Antibody Fv variants against a DUF2249 domain-containing protein

The target is a DUF2249 domain-containing protein from Nitrososphaerota, possibly a single domain of it.

Target sequence (residues written without a prefix): MRIVTKESSDILSELKRLVGAYGEILEEYGGFAIKIIDERKFPWPDVCQLLLRLNHEVWIERRGDGLYMVSKPVSD

Starting Fv (heavy chain H: and light chain L:, each numbered sequentially): VH: DVQLQESGPGLVKPSQSLSLTCTVTGYSSTSYSLSNWIRQFPGNELEWMGYINDEENTRYNPSLKSRISITRDTSKNQFFLQLNPVTTEDTATYYCARFDIPDLYFEYWGQGTLVTVSA VL: DIKMTQSPSLMSASPGEKVTMTCSASSSVRIFYWYQQKPRSSPKPWIYLISNLASGVPARFSGSGSGTSYSLTISSMEAEDAATYYCQQWYRNLFTFGAGTKLEIK

A model of the two together, with the target as the first chain:
Amino acid sequence: MRIVTKESSDILSELKRLVGAYGEILEEYGGFAIKIIDERKFPWPDVCQLLLRLNHEVWIERRGDGLYMVSKPVSD
Amino acid sequence: DVQLQESGPGLVKPSQSLSLTCTVTGYSSTSYSLSNWIRQFPGNELEWMGYINDEENTRYNPSLKSRISITRDTSKNQFFLQLNPVTTEDTATYYCARFDIPDLYFEYWGQGTLVTVSA
Amino acid sequence: DIKMTQSPSLMSASPGEKVTMTCSASSSVRIFYWYQQKPRSSPKPWIYLISNLASGVPARFSGSGSGTSYSLTISSMEAEDAATYYCQQWYRNLFTFGAGTKLEIK
């Protein structure tokens, strides 16, 4: 799997396909903020694998409106 | 079924380089994993050292960042640790381990190899 | 960045006693694990993603927690549960282990 800036829409489409109704995806400066709607059905392994193959840092954080899986490209 | 085995010198002098090899063998149906080095000090404390993924991207423990290098040879199902320079405080049992996706935990560990750093 | 404080460092329990050990993180985490290690063996996954038991782990074990505080509980101690238990978290692709709790049988 490959990341280039021109292909970020392909990545967003794949994330939307994986996440389905179990989360909501926002783009955040080169990465993603994925609101987790249904923790039990959210496809943690598939989403995590996609983001790791992109060389993103991945973490979970609680924001005012819920739980998010967040990623951003690894910085220097 | 999947097996990891550490190999390399058991004794290294201070200020020199520690080099270890992890060889992965056996049948595997798992897809994606992170190839990791983890060490355990004589007091039993565990320290994650770093990983390399299939794309050869690395992440390192910040405490080791200036001294550590992890590389791989996909043709031989091997990945490597280099830690340079070492001190006596680097004496530990070194494990290689896989952080497997989709399991999302360290399922496969080698048996560990003791490396002693002394003059 | 994330520090893990695991307590107690050493504890003992008689057969049948309830055992609880804790692990605290310096920041809120959610990707959180426990490992069991017996002498001369590598660590084994025990509890993953806070509360799920790894394959083969007896039902007397449970995990809980949120925010910065997490616990492993054994509802009724058995001799085979004597081991060292490590908590571990993942944050921004960095893995950090707690210092371990050694659990002995009385």

Every structure and binding outcome here comes from prediction, and nothing has been measured.

Variant 1. With H:E55→D + L:Y91→N, predicted binding comes out weaker than for the starting design, which is kept. In CDR-H2, the shorter aspartate holds the salt bridge to target R53 but no longer packs against it. In CDR-L3, the tyrosine rests on target W59, whereas asparagine only grazes V58 and W59. Both replacements give up packing, so either could explain the decline.

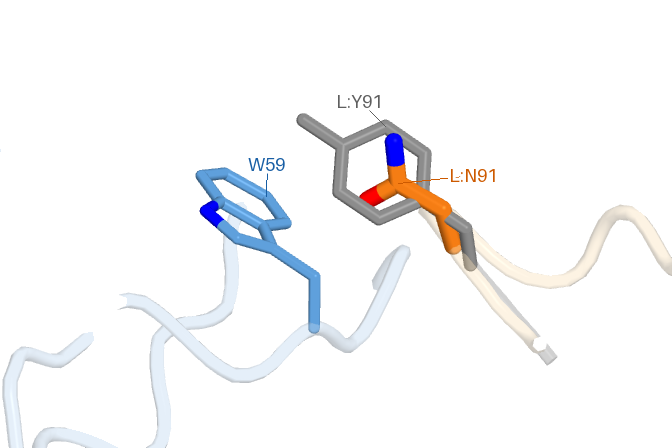
L:Y91→N beside target W59, with the old side chain in gray, the new one in orange and target residues in blue. Dashes in these pictures mark polar contacts in a single prediction; some don't hold up in repeat predictions, and the text doesn't count them.

Variant 2. Swapped into the starting design, L:I31→F + L:Y91→N greatly boosts predicted binding, and this becomes the best design so far. In CDR-L1, isoleucine touches only target I60, while phenylalanine also reaches the helix residues W44 and C48. L:N91 again gives up the packing on W59. A larger ring covering a hydrophobic patch between helix and strand is the likelier source of the gain, though it is not tested alone.

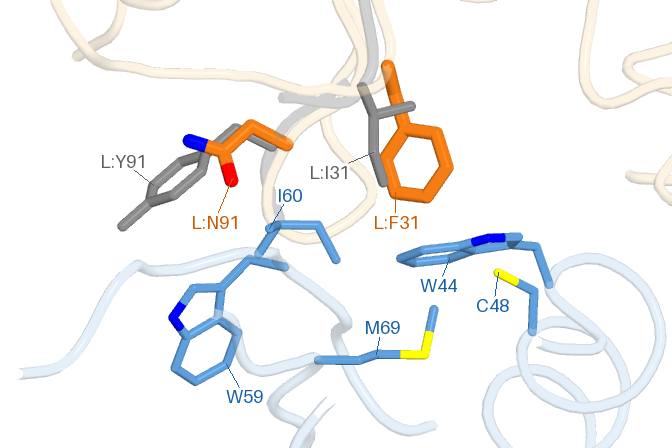
L:I31→F + L:Y91→N with target W44, C48, W59, I60 and M69.

Variant 3. H:I101→F + L:R30→V, compared with the best design so far, produces about equivalent predicted binding and is not kept. In CDR-H3, phenylalanine stays on target Q49 and L52 and trades P45 for C48. In CDR-L1, valine packs on I60 in place of the arginine's salt bridge to E39 and contact with W44. Either these exchanges matter little or their effects cancel.

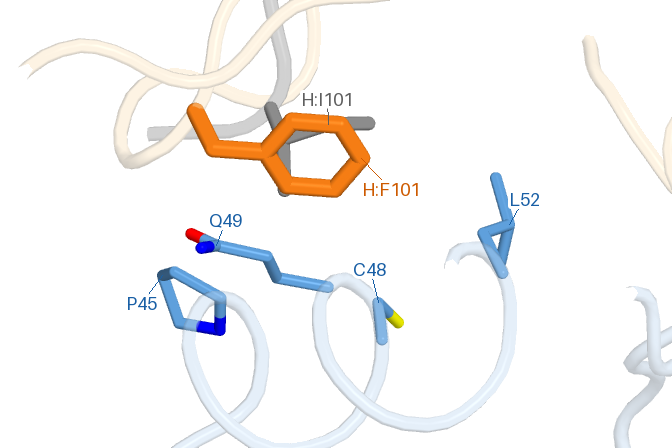
H:I101→F with target P45, C48, Q49 and L52.

Variant 4. For H:Y32→M + L:W90→M, the predicted affinity declines, and variant 2 stays best. In CDR-H1, methionine keeps the tyrosine's contact with target R53 but shifts from Q49 to L52. In CDR-L3, the tryptophan lies against C48 and L52, while its replacement only brushes V58. H:N53 also loses a hydrogen bond to the L52 backbone. Flexible chains probably cover this helix less well than broad rings.

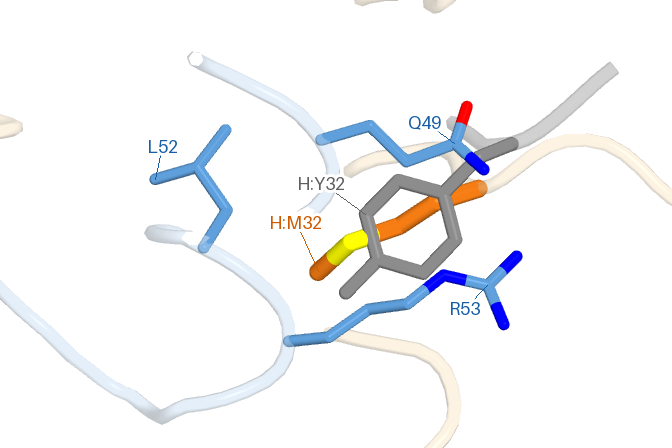
H:Y32→M with target Q49, L52 and R53.

Variant 5. In silico, H:S35→W + H:E55→D should raise affinity for the target, and it becomes the best design so far. Position H:35, in CDR-H1, makes no steady target contact as either residue. H:D55 keeps both the packing and the salt bridge that glutamate has with target R53, and some contacts with C48 and L52 are lost elsewhere. The contacts do not explain the gain.

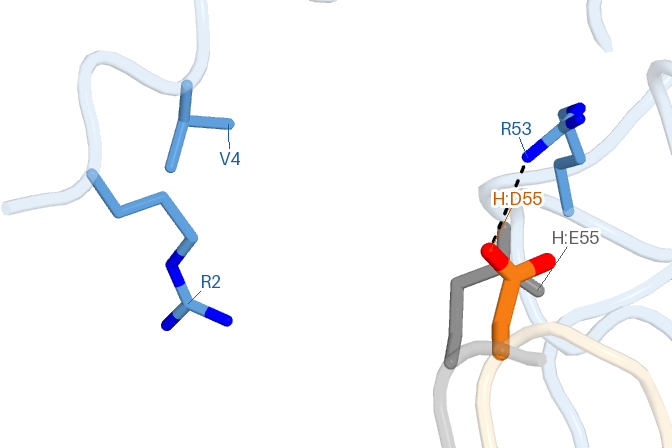
H:E55→D with target R2, V4 and R53.

Variant 6. L:F31→I + L:N91→Y on the binder: predicted binding is sharply down against the best design so far, so both are dropped. This undoes the replacements of variant 2. Tyrosine returns to target W59, and isoleucine packs on I60 and L67 with a backbone hydrogen bond to I60. The phenylalanine's contacts with W44, C48 and M69 disappear, which suggests that covering this patch is worth more than packing on W59.

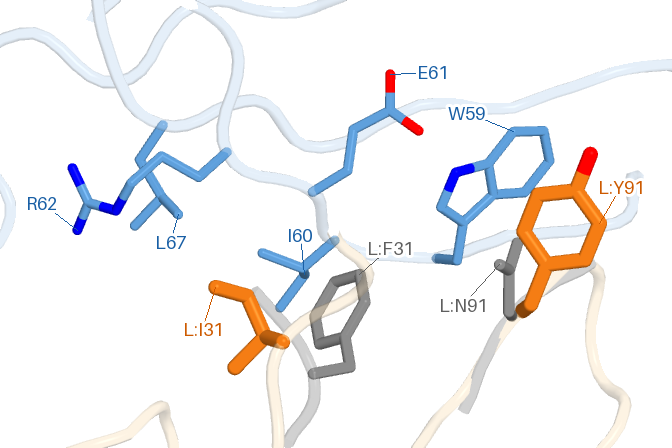
L:F31→I + L:N91→Y, with the old binder laid onto the new pose, near target W59, I60, E61, R62 and L67.

Variant 7. With H:Y51→W + L:F31→Y, predicted binding comes out much weaker, and variant 5 stays best. No reliable pose emerges. Beforehand, H:Y51 in CDR-H2 only skims target L52, while L:F31 sits among W44, C48, I60 and M69. An added hydroxyl may be costly in that nonpolar setting, but the bulkier H:W51 could equally be responsible.

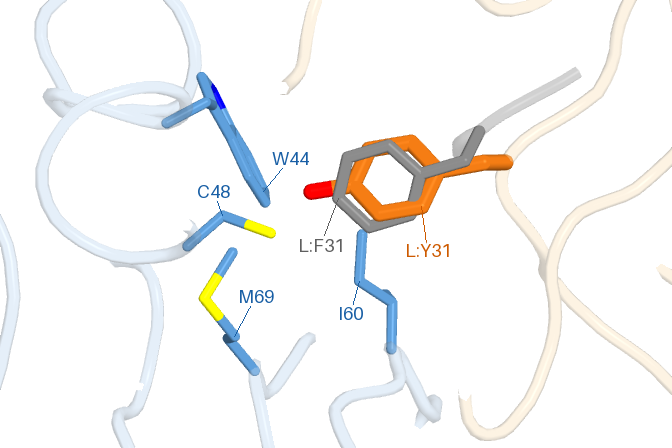
L:F31→Y with target W44, C48, I60 and M69.

Variant 8. Swapped into the best design so far, H:D55→M + L:R30→L severely impairs predicted binding and is discarded. The salt bridges to target R53 and E39 both go. Methionine hardly reaches R53, and leucine leaves W44 for V58 and I60, while L:F31 loses its contact with I60. Since variant 3 gives up the E39 bridge with no net cost, the lost acid or the disturbed L:F31 seems the likelier cause.

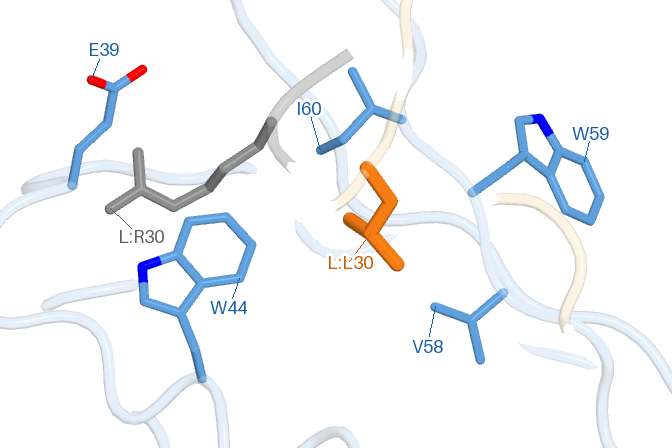
L:R30→L with target E39, W44, V58, W59 and I60.

Variant 9. H:I101→F + L:R92→P, compared with the best design so far, produces far looser predicted binding and is not kept. The complex cannot be placed with confidence. L:R92, in CDR-L3, normally forms a salt bridge with target E57, packs on W59 and makes a backbone hydrogen bond with V58. Proline has neither a charge nor a backbone NH, and it constrains the loop. It is the main suspect, as H:F101 is tolerated in variant 3.

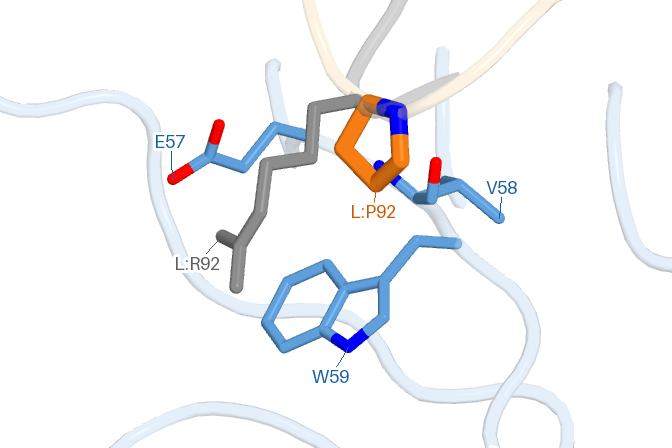
L:R92→P, laid onto the earlier design's pose, with target E57, V58 and W59.

Variant 10. For H:D55→N + L:R92→W, the predicted affinity declines steeply, leaving variant 5 in place. Again there is no trustworthy pose. The replacements remove the charges that pair with target R53 and E57, and tryptophan may also be too bulky beside the strand bearing W59. Their effects cannot be separated.

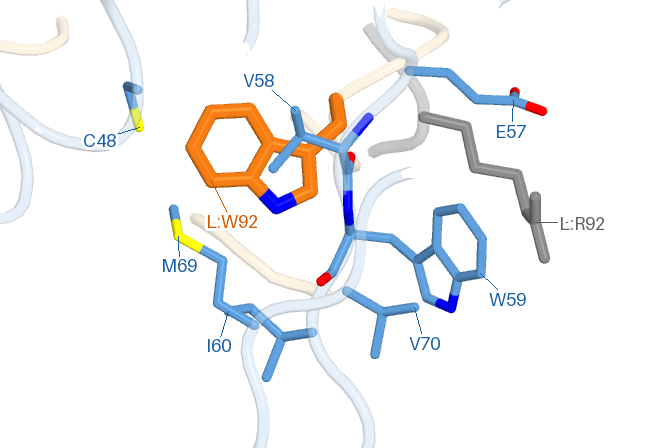
L:R92→W, laid onto the earlier design's pose, with target residues including E57, V58, W59 and I60.

Variant 11. In silico, H:D55→S + H:I101→F should lower affinity considerably, so it is set aside. The small, neutral serine loses target R53 and finds no other steady partner. H:F101 trades P45 for C48 as in variant 3, and L:W90 shifts from L52 to C48. Because the phenylalanine is tolerated in that earlier variant, losing the acid at H:55 is the more probable cause.

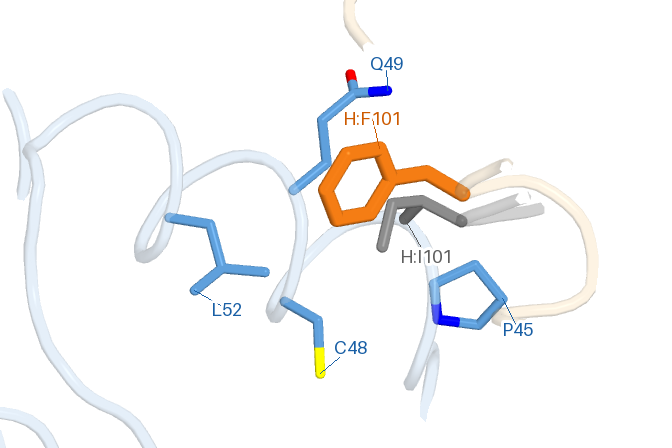
H:I101→F with target P45, C48, Q49 and L52.

Variant 12. H:Y32→E + L:N93→V on the binder: predicted binding is far below the best design so far, which stands. No dependable pose is found. Glutamate removes the ring that lies across target Q49, L52 and R53. In CDR-L3, L:N93 packs on E57 and hydrogen-bonds to the backbone of target H56 and V58, bonds that a valine side chain cannot make. Either loss could plausibly unseat the binder.

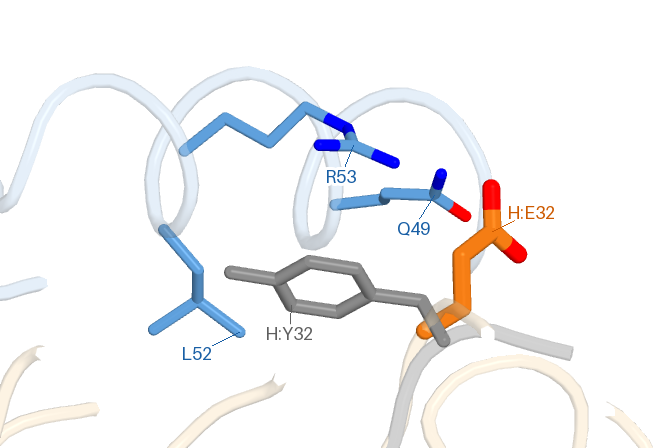
H:Y32→E, laid onto the earlier design's pose, with target Q49, L52 and R53.

Variant 13. With H:D55→S + L:R92→Y, predicted binding comes out much weaker, and the pair is dropped. The binder adopts a different pose. Tyrosine packs on target E7 and I11, near the N-terminus, in place of the arginine's hold on E57, V58 and W59. Serine leaves R53 and just brushes S13. Removing both salt bridges may leave too little to fix the original orientation.

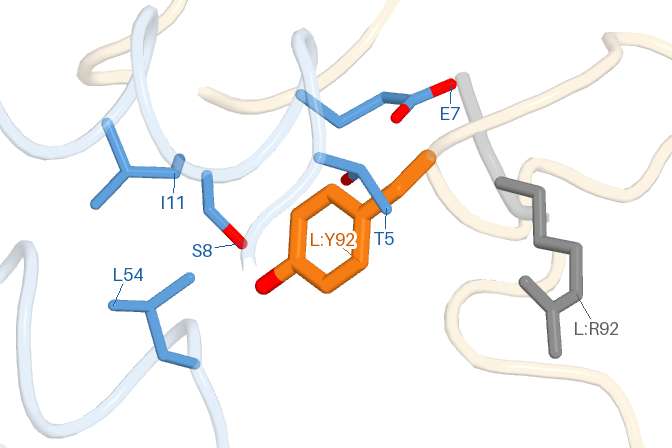
L:R92→Y, with the old binder laid onto the new pose, near target T5, E7, S8, I11 and L54.

Variant 14. Swapped into the best design so far, H:E56→G + H:I101→V impairs predicted binding and is not carried forward. Position H:56, in CDR-H2, has no steady target contact before or after. Valine keeps target Q49 and L52 but, being a carbon shorter than isoleucine, misses P45. The thinner packing may account for the decline, as may a more flexible loop with glycine.

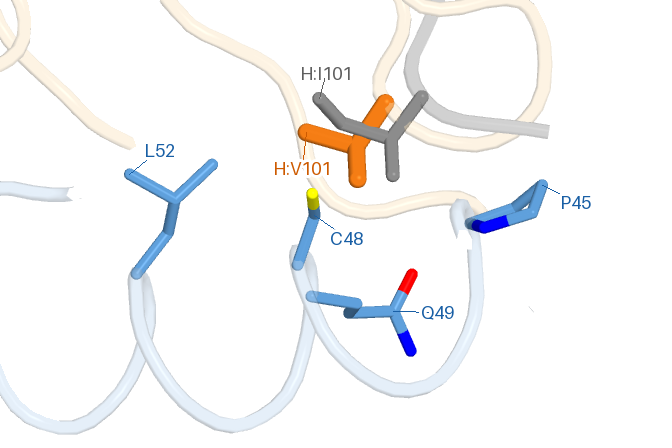
H:I101→V with target P45, C48, Q49 and L52.

Variant 15. H:Y32→W + L:W90→L produces far looser predicted binding than variant 5, which remains the best design so far. The new tryptophan keeps target L52 and R53 but loses Q49, and leucine gives up L52 without any steady contact in return. H:D55 also loses its salt bridge, and H:I101 leaves P45 and L52. As in variant 4, changing these two aromatics together appears to loosen the grip on the helix.

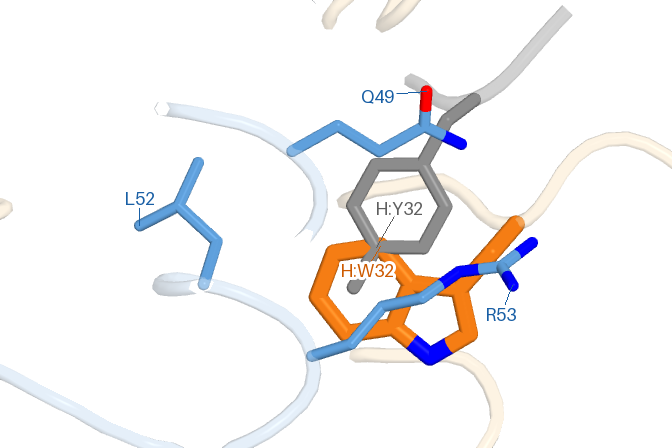
H:Y32→W with target Q49, L52 and R53.

Variant 16. For H:L104→N + L:R92→Q, the predicted affinity declines sharply, and neither replacement is kept. The pose is too uncertain to show contacts. H:L104, in CDR-H3, normally packs on target W44 and P45, a nonpolar surface that probably suits asparagine poorly. Glutamine could still hydrogen-bond to E57 but cannot form the arginine's salt bridge. Either change may be responsible.

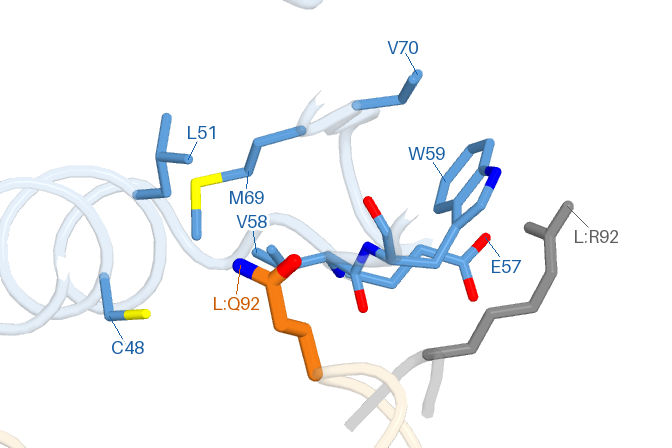
L:R92→Q, laid onto the earlier design's pose, with target residues including E57, V58 and W59.

Variant 17. In silico, H:Y105→R + L:R92→H should raise affinity for the target, and it becomes the best design so far. Position H:105, in CDR-H3, has no steady target contact as either residue. Histidine replaces the salt bridge to target E57 with a hydrogen bond and packing, while keeping the W59 contact and the backbone bond to V58. A compact polar ring seems to fit here, so a salt bridge is not required, though the gain cannot be assigned to either replacement alone.

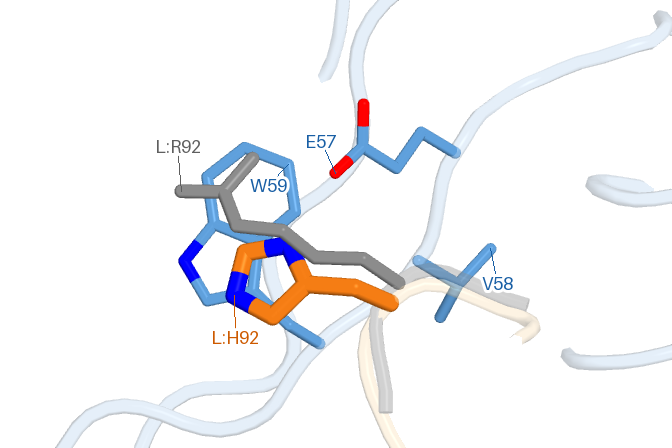
L:R92→H with target E57, V58 and W59.

The best design overall is variant 17, which carries H:S35→W + H:E55→D + H:Y105→R + L:I31→F + L:Y91→N + L:R92→H. It has a confidently modelled interface and is predicted to bind far better than the starting Fv.

Final sequence: VH: DVQLQESGPGLVKPSQSLSLTCTVTGYSSTSYSLWNWIRQFPGNELEWMGYINDDENTRYNPSLKSRISITRDTSKNQFFLQLNPVTTEDTATYYCARFDIPDLRFEYWGQGTLVTVSA VL: DIKMTQSPSLMSASPGEKVTMTCSASSSVRFFYWYQQKPRSSPKPWIYLISNLASGVPARFSGSGSGTSYSLTISSMEAEDAATYYCQQWNHNLFTFGAGTKLEIK

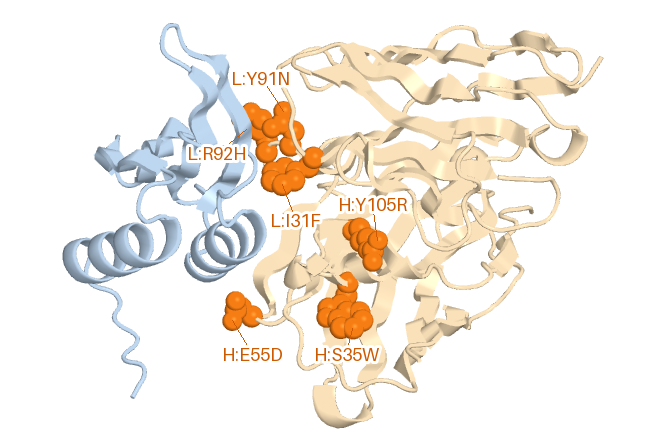
The whole final complex, with the target in pale blue, the binder in pale orange and side chains that differ from the start as orange spheres.

On this target, the predictions favor hydrophobic cover of the helix from W44 to R53 and the neighbouring strands. Phenylalanine at L:31 spans target W44, C48, I60 and M69, with L:R30 alongside on W44. Tyrosine at H:32 and tryptophan at L:90 supply broad rings against the helix, and H:I101 and H:L104 supply aliphatic packing around P45.

Along target H56 to W59, the predictions favor hydrogen bonding: asparagine at L:93, and histidine or arginine at L:92, engaging E57 while preserving the backbone bond to V58. H:R59 adds a salt bridge to E57, and H:N57 packs on target N55. An acid at H:55 is also favored, since every variant with a neutral residue there fares much worse, although its bridge to R53 is not among the final design's contacts.

The predictions argue against isoleucine or tyrosine at L:31, against proline, tryptophan, tyrosine or glutamine at L:92, and against replacing H:Y32 and L:W90. They also disfavor valine at H:101 or L:93 and asparagine at H:104. Every replacement is tested with a partner, so these preferences for single positions remain inferences.